The target was a bacterial glucose 1-dehydrogenase.

Target sequence: MFLKGKTALVTGATGGLGVAECEALAREGADVLMLDIKEGGKAAEIQARLPAGAGRLTFVHCDLADCAAAQALARRLDGEAGGIDILVNNAAINPLKPIDGYDLAEWDRVQAINAKAAVALAQACVPSMKRKGWGQIVNICSVTLNGGWSDFTAYVGSKGTLLGLTRAMARELGRFGIRVNAVSPGAIPTPLEREVWGDRLETYEKFLLDRQALKFRGSPEDIANAILFLVSDKARFITGQNLTVDGGWWMH

Starting binder sequence: SFLERMADRMDSMMEEYDRLEEAGDPDDDEELERIERELDNGMFQFDEIVQQYPSPEDEEEIDRQLEN

Structure prediction before any mutation:
């Protein structure tokens, strides 16, 4: 358990990737603050799977569309925890519309949740990280930055902003012992994927895996393991990078 | 549903791809490449949707967002 004594703040914490991220961090000993709009019993479910001595998971309701309120909440949590050491910006939304179909309020909401919130939360966490001389920020980006998909412009733009923030914060904060990196997940199975494809799932997976260099499906745990590596001392010389974890699906 | 129709279209393209590949006619090479590109785009789009909406309960929300 290499994260004993650390506190992690994870956004989008009750979604498919978020649950695995929180579980992995807590399994290594970190206390995990799970920020999301809906808990659905997830903190208790994860806690029940953990061994004795693992970190404690705590659900905290937070709507990241209100970045000022989210920042105030994160500053309070930082003070209560004695400093947040690991920030994982995992929350995102993707309303699917052509470029001329977004109203600007909807557009602003995407940028707020996916990108501005990462700034607001970093502003809450960075002062304590500076005082400790240690901190890790991981931003969840997307392989869609490498393509250019129809109906994704608000989302892709926000992930581009998050990638730029990753690099800028890494440059600024490195001298304080704070590292800032991104992870871009590939095609990770979900219950809805299985439901939609049903008996055709094997055929779909055949074509997906023909595109991947690694000939097996990834999992949320593969993303979580990349985060564990990036926040570990084994990654001490890695900052400002975007690590694509996609089985070799989309290389750049 | 939107996702079911997307999956139906991709499934048809996958069947056509397999048929042309099995035939092995070099005159089909351009069509195979076209189908591969469309399947790549479809798989990326499908995956991004189901990453954001991972539960079967989300299918009605996806339809509201995309059924115009």
């Amino acid at each position: 358990m290499f994260l004993k004594g650390k506190t992690a703040l994870v956004t989008g914490a009750t979604g498919g990737l978020g649950v695995a991220e929180c579980e992995a961090l807590a399994r290594e000993g970190a206390d995990v603050l799970m920020l999301d709009i809906k808990e659905g019993g997830k903190a208790a479910e994860i806690q029940a799977r953990l061994p004795a001595g693992a970190g404690r998971l705590t659900f905290v309701h937070c709507d990241l569309a209100d970045c000022a309120a989210a920042q105030a909440l994160a500053r309070r949590l930082d003070g209560e925890a004695g400093g947040i050491d690991i920030l994982v910006n995992n929350a995102a939304i993707n309303p699917l519309k052509p470029i001329d179909g977004y109203d600007l309020a909807e557009w602003d909401r995407v940028q707020a949740i996916n990108a501005k919130a990462a700034v607001a939360l970093a502003q809450a966490c960075v002062p304590s990280m500076k005082r400790k001389g240690w901190g890790q920020i991981v931003n969840i980006c997307s392989v869609t930055l490498n393509g250019g998909w129809s109906d994704f412009t608000a989302y892709v733009g926000s992930k581009g902003t998050l990638l730029g923030l990753t690099r800028a914060m890494a440059r600024e904060l490195g001298r304080f012992g704070i590292r800032v990196n991104a992870v871009s997940p590939g095609a990770i199975p979900t219950p809805l994927e299985r439901e939609v494809w049903g008996d055709r799932l094997e055929t779909y997976e055949k074509f997906l895996l023909d595109r991947q260099a690694l000939k097996f499906r990834g999992s949320p745990e593969d993303i979580a393991n990349a985060i564990l590596f990036l926040v570990s001392d084994k990654a001490r010389f890695i900052t400002g990078q975007n690590l694509t974890v996609d089985g070799g699906w989309w290389m750049h | 549903s939107f996702l079911e129709r997307m999956a139906d279209r991709m499934d048809s393209m996958m069947e056509e791809y397999d048929r042309l590949e099995e035939a092995g006619d070099p005159d089909d090479d351009e069509e195979l490449e076209r189908i591969e590109r469309e399947l790549d785009n479809g798989m990326f789009q499908f995956d991004e949707i189901v990453q954001q909406y991972p539960s079967p309960e989300d299918e009605e929300e996806i339809d509201r967002q995309l059924e115009n």

All structures and binding effects described here were predicted by computation, and none was measured.

## Step 1: A7H and E36K

Binder A7, in helix 1, rested against target W197, and binder E36, in helix 2, against target R211. Together, A7H and E36K appeared detrimental to predicted binding, and the starting design remained the incumbent. H7 touched target V196 and W197, while K36 formed a salt bridge with target D210 but lay near the positive R211. That repulsion, and a lost salt bridge between binder D8 and target R200, may have outweighed the gains.

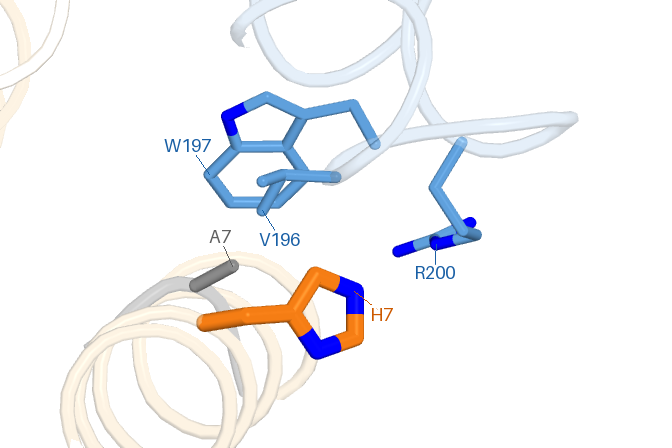
A7H with target V196, W197 and R200, showing the old side chain in gray, the new in orange and target residues in blue. Dashes in these pictures mark polar contacts in a single prediction; the text follows the consensus of the predictions, so the two can differ.

## Step 2: E4R and S55N

Binder E4, in helix 1, only grazed target V196, as the loop residue S55 did target L192. For E4R with S55N, the prediction was improved binding, and the variant became the incumbent. R4 lay against V196 and formed a salt bridge with target E195, whereas N55 remained peripheral. Placing a positive charge beside E195 was the likelier cause, although neither mutation was tested alone.

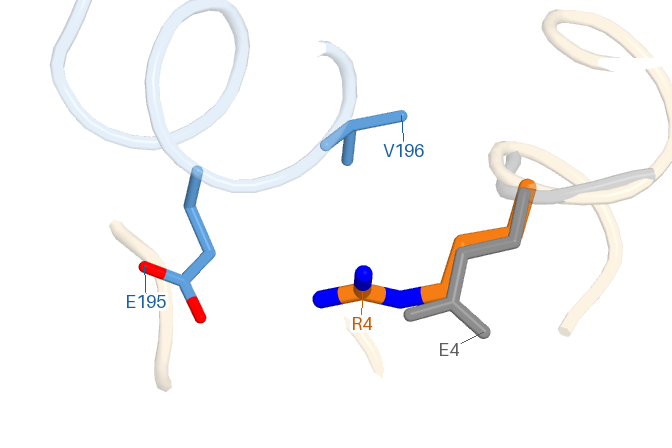
E4R with target E195 and V196.

## Step 3: D40Y and F46R

In helix 2, binder D40 formed a salt bridge with target R211, and F46 contacted target E193, V196 and W197. The computed outcome of D40Y with F46R was a large loss of binding, and both were discarded. The variant could not be placed reliably on the target. Removing a charge pair and putting a charge into a largely hydrophobic contact could each have contributed.

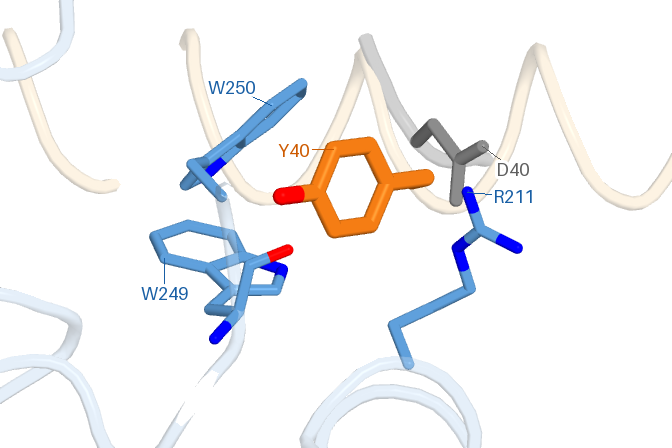
D40Y, superimposed on the earlier design's pose, with target R211, W249 and W250.

## Step 4: M14Y and Q65L

Binder M14, in helix 1, contacted target W197, T203, Y204 and F207, and Q65, in helix 3, touched target P95. The modeled complex suggested that M14Y with Q65L loosened binding, so the incumbent stood. Y14 retained only T203 and F207, and L65 found no consistent partner. Despite gains elsewhere, binder Y17 and D18 lost contact with F207, and D18 lost its salt bridge to target K206. Flexible methionine may have fitted this aromatic patch better than a rigid ring.

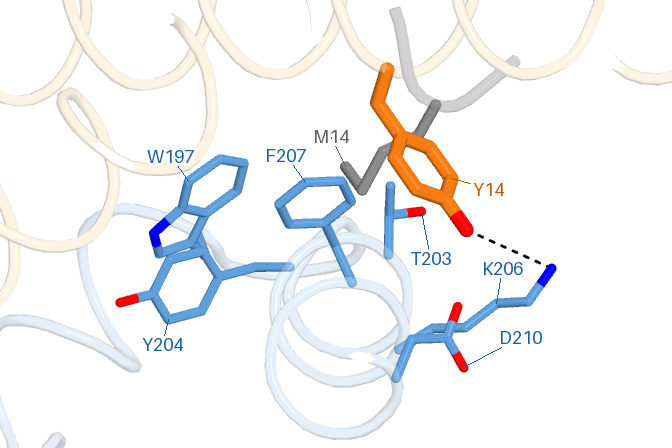
M14Y with target W197, T203, Y204, K206, F207 and D210.

## Step 5: Q52E and E59W

Binder Q52, in helix 2, lay against target I93 and N94, and E59, in helix 3, against target L192. Q52E with E59W appeared strongly detrimental to predicted binding and was rejected. E52 kept I93 and hydrogen-bonded to the N94 backbone. W59 spread over target L192, E195 and V196, while binder R4 lost both E195 and V196. The bulky indole may have displaced the arginine, though the new charge at position 52 could also have been costly.

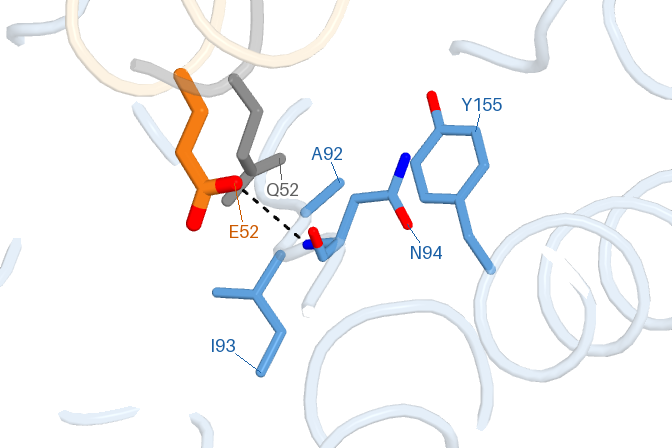
Q52E with target A92, I93, N94 and Y155.

## Step 6: L39F and Q52E

Binder L39, in helix 2, touched target F207, and Q52 again began against target I93 and N94. For L39F with Q52E, the prediction was weaker binding than the incumbent's, and neither was kept. F39 reached target Y204 as well as F207, but binder M43 lost F207, possibly through crowding. E52 touched only I93. Both variants carrying Q52E fared poorly, hinting that this site preferred a neutral amide, without isolating the effect.

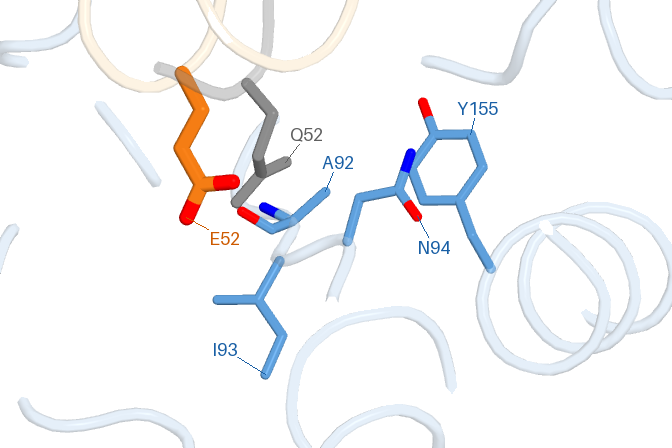
Q52E with target A92, I93, N94 and Y155.

## Step 7: Y17V and N41Y

Binder Y17, in helix 1, contacted target F207, and N41, in helix 2, brushed target W149. The computed outcome of Y17V with N41Y was no real change in binding, and the incumbent was retained. V17 still reached F207, while Y41 lay against W149 and hydrogen-bonded to target S150. Either the added contacts were worth little, or they offset a cost of shrinking residue 17.

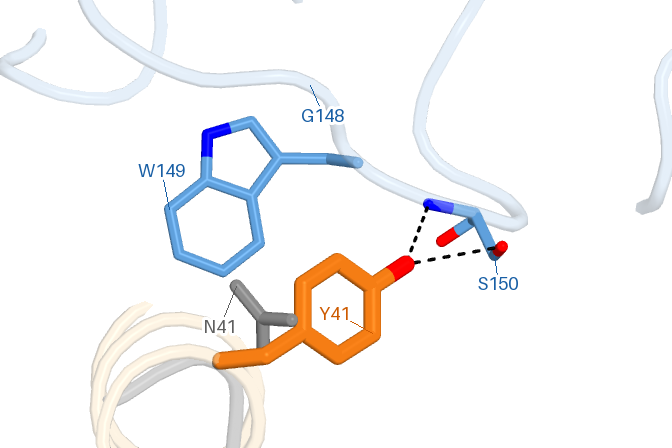
N41Y with target G148, W149 and S150.

## Step 8: A7V and Y53E

Binder A7 rested against target W197, and the loop residue Y53 made only glancing contact with target N94 and L192. The model suggested that A7V with Y53E greatly loosened binding, and the pair was dropped. No dependable bound arrangement emerged, and the modest original contacts did not explain so large an effect. Branched valine may have fitted the helix poorly, or Y53 may have supported the binder's own fold.

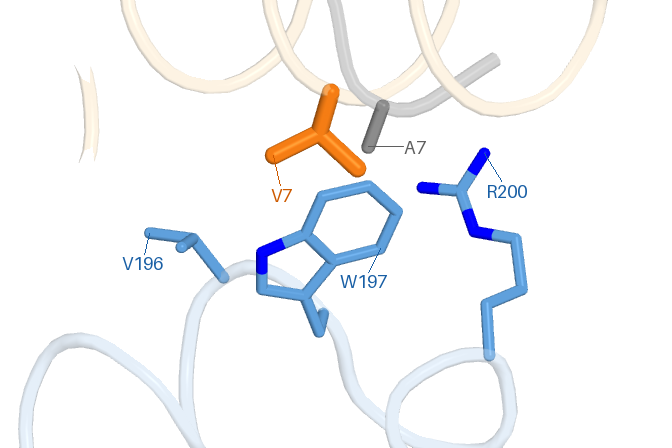
A7V with target V196, W197 and R200.

## Step 9: L3Y and E48K

Binder L3, in helix 1, contacted target L192 and V196. Binder E48, in helix 2, hydrogen-bonded to target S142 and touched T144 and F152. L3Y with E48K appeared strongly detrimental to predicted binding, leaving the incumbent in place. The variant's position on the target was uncertain. A long, positive lysine may have been ill suited to the pocket around S142, or tyrosine too large for the leucine's site.

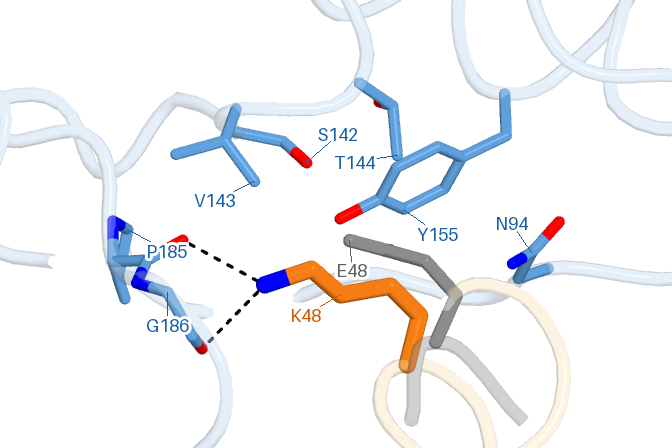
E48K with target N94, S142, V143, T144, Y155, P185 and G186.

## Step 10: F44M and V50T

In helix 2, binder F44 sat among target V143, T144, W149, W249 and W250, and V50 touched target L192 and E193. For F44M with V50T, the prediction was improved binding, and this variant became the incumbent. M44 kept the phenylalanine's partners and added target F152, while T50 kept L192 but no longer touched E193. A flexible hydrophobic chain may have filled the aromatic pocket better, although the credit could not be divided.

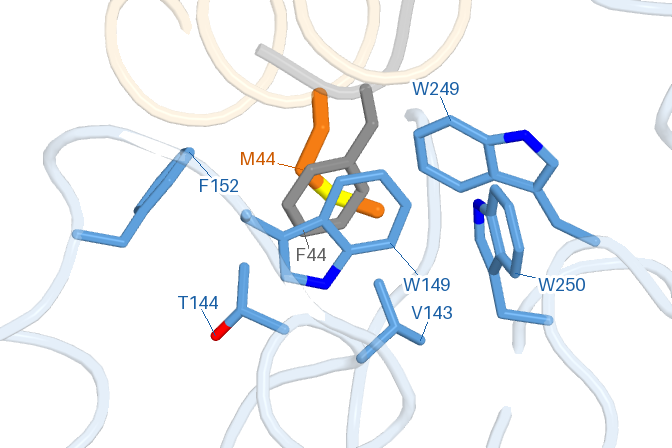
F44M with target V143, T144, W149, F152, W249 and W250.

## Step 11: E48T and L66Y

Binder E48 hydrogen-bonded to target S142 and Y155 and touched T144 and F152. Binder L66, in helix 3, lay against target P95 and L96. The computed outcome of E48T with L66Y was a gain in binding, and both were carried forward. T48 kept F152 and hydrogen-bonded to target N94, while Y66 kept L96 and bonded to the N94 backbone. A small neutral residue at 48 may have avoided the cost of burying a charge, consistent with the E48K result, but Y66 could equally have contributed.

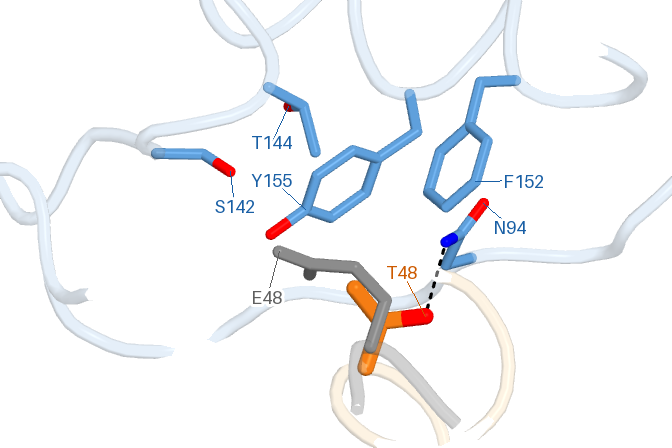
E48T with target N94, S142, T144, F152 and Y155.

## Step 12: N41S and Q45T

In the incumbent's helix 2, N41 and Q45 both hydrogen-bonded to the backbone of target S150, and Q45 also touched target L96 and F152. The model suggested that N41S with Q45T left binding essentially unchanged, and they were not adopted. S41 only skimmed target W149, T45 kept just F152, and binder T48 lost its hydrogen bond to target N94. As in step 7, bonds to S150 seemed to matter little, perhaps because water could replace them.

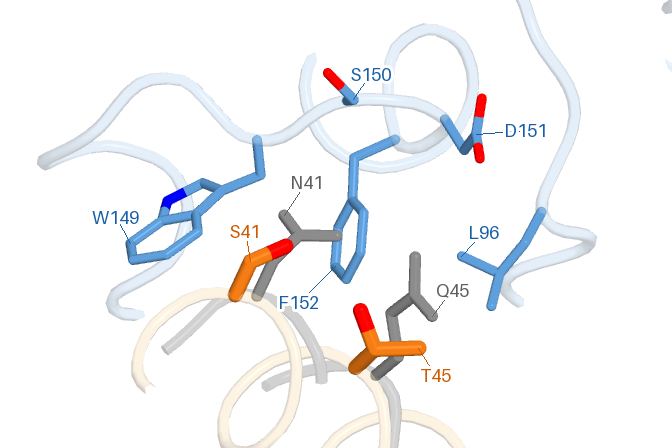
Q45T and N41S with target L96, W149, S150, D151 and F152.

## Step 13: D40E and P54E

Binder D40 paired with target R211 and touched W250. The loop residue P54 lay against target G16 and T190, and its backbone hydrogen-bonded to T190 and L192. D40E with P54E appeared strongly detrimental to predicted binding and was rejected. E40 preserved the salt bridge and contacted target W149 and W249. E54, however, lost all the proline's contacts and touched only target K42, while binder P56 lost L192. Disruption of the loop was the more plausible cause.

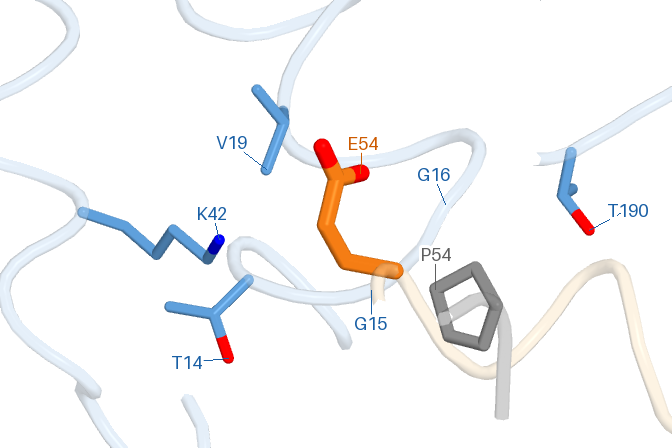
P54E with target T14, G15, G16, V19, K42 and T190.

## Step 14: A7D and Y17K

Binder A7 and Y17 touched target W197 and F207, respectively. For A7D with Y17K, the prediction was weakened binding, and the incumbent stood. K17 still contacted F207, and D7 gained a salt bridge to target R200 and hydrogen bonds to Y204. Yet binder residues 7, 10 and 14 all lost W197, and binder D18 lost its salt bridge to target K206. Helix 1 had probably shifted, trading hydrophobic burial for less valuable polar contacts.

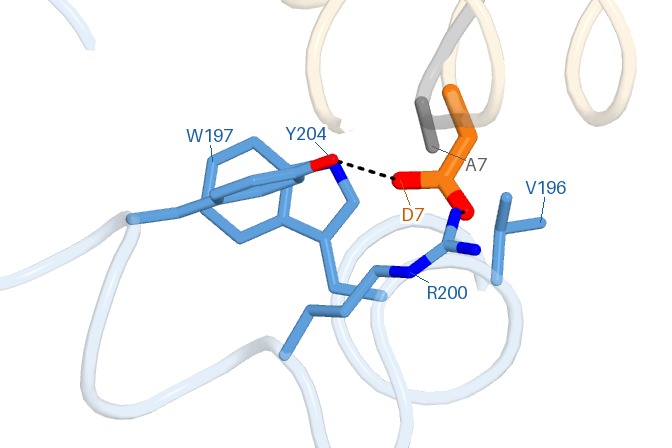
A7D with target V196, W197, R200 and Y204.

## Step 15: M44D and P54Y

Binder M44 contacted target V143, T144, W149, F152 and W249, while P54 held the loop against target G16, T190 and L192. The computed outcome of M44D with P54Y was a large loss of binding, and neither was kept. D44 hydrogen-bonded to W149 but lost V143 and brought a charge into a hydrophobic pocket. Y54 moved to target G15, V19 and K42 and, like E54, lacked the proline's backbone hydrogen bonds. Either change could have accounted for the loss.

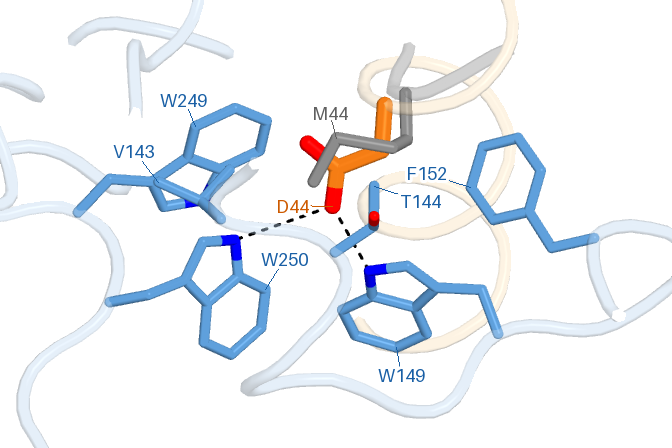
M44D with target V143, T144, W149, F152, W249 and W250.

## Final design and target preferences

The best design was that of step 11, carrying E4R, S55N, F44M, V50T, E48T and L66Y. Its interface was modeled with confidence, and its predicted binding was far better than that of the starting design.

Final binder sequence: SFLRRMADRMDSMMEEYDRLEEAGDPDDDEELERIERELDNGMMQFDTITQQYPNPEDEEEIDRQYEN

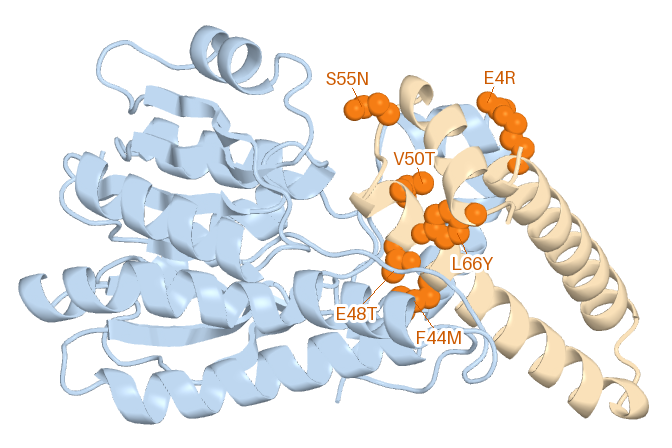
The final complex, with the target in pale blue, the binder in pale orange and side chains that differ from the start as orange spheres.

Because mutations came in pairs, preferences at single positions remained inferences. The predictions favored a hydrophobic core, with binder A7, M10, M14, L39, M43 and F46 covering the target surface from V196 to L208, and methionine at 44 in the pocket lined by target W149, F152 and W249. Around this core they favored complementary charges: binder R4 opposite target E195, D8 and D11 opposite R200, D18 opposite K206, and D40 opposite R211. Near target N94 they favored neutral polar residues (binder T48, Q52 and Y66), and beside target T190 and L192, binder T50 and the proline at 54. Binder positions 41 and 45 seemed tolerant.

The predictions argued against replacing binder P54, enlarging A7, introducing charge at 44, 46 or 52, placing lysine at 48, and adding bulky rings at 14, 39 or 59. New contacts generally failed to improve predicted binding when they came at the expense of established ones.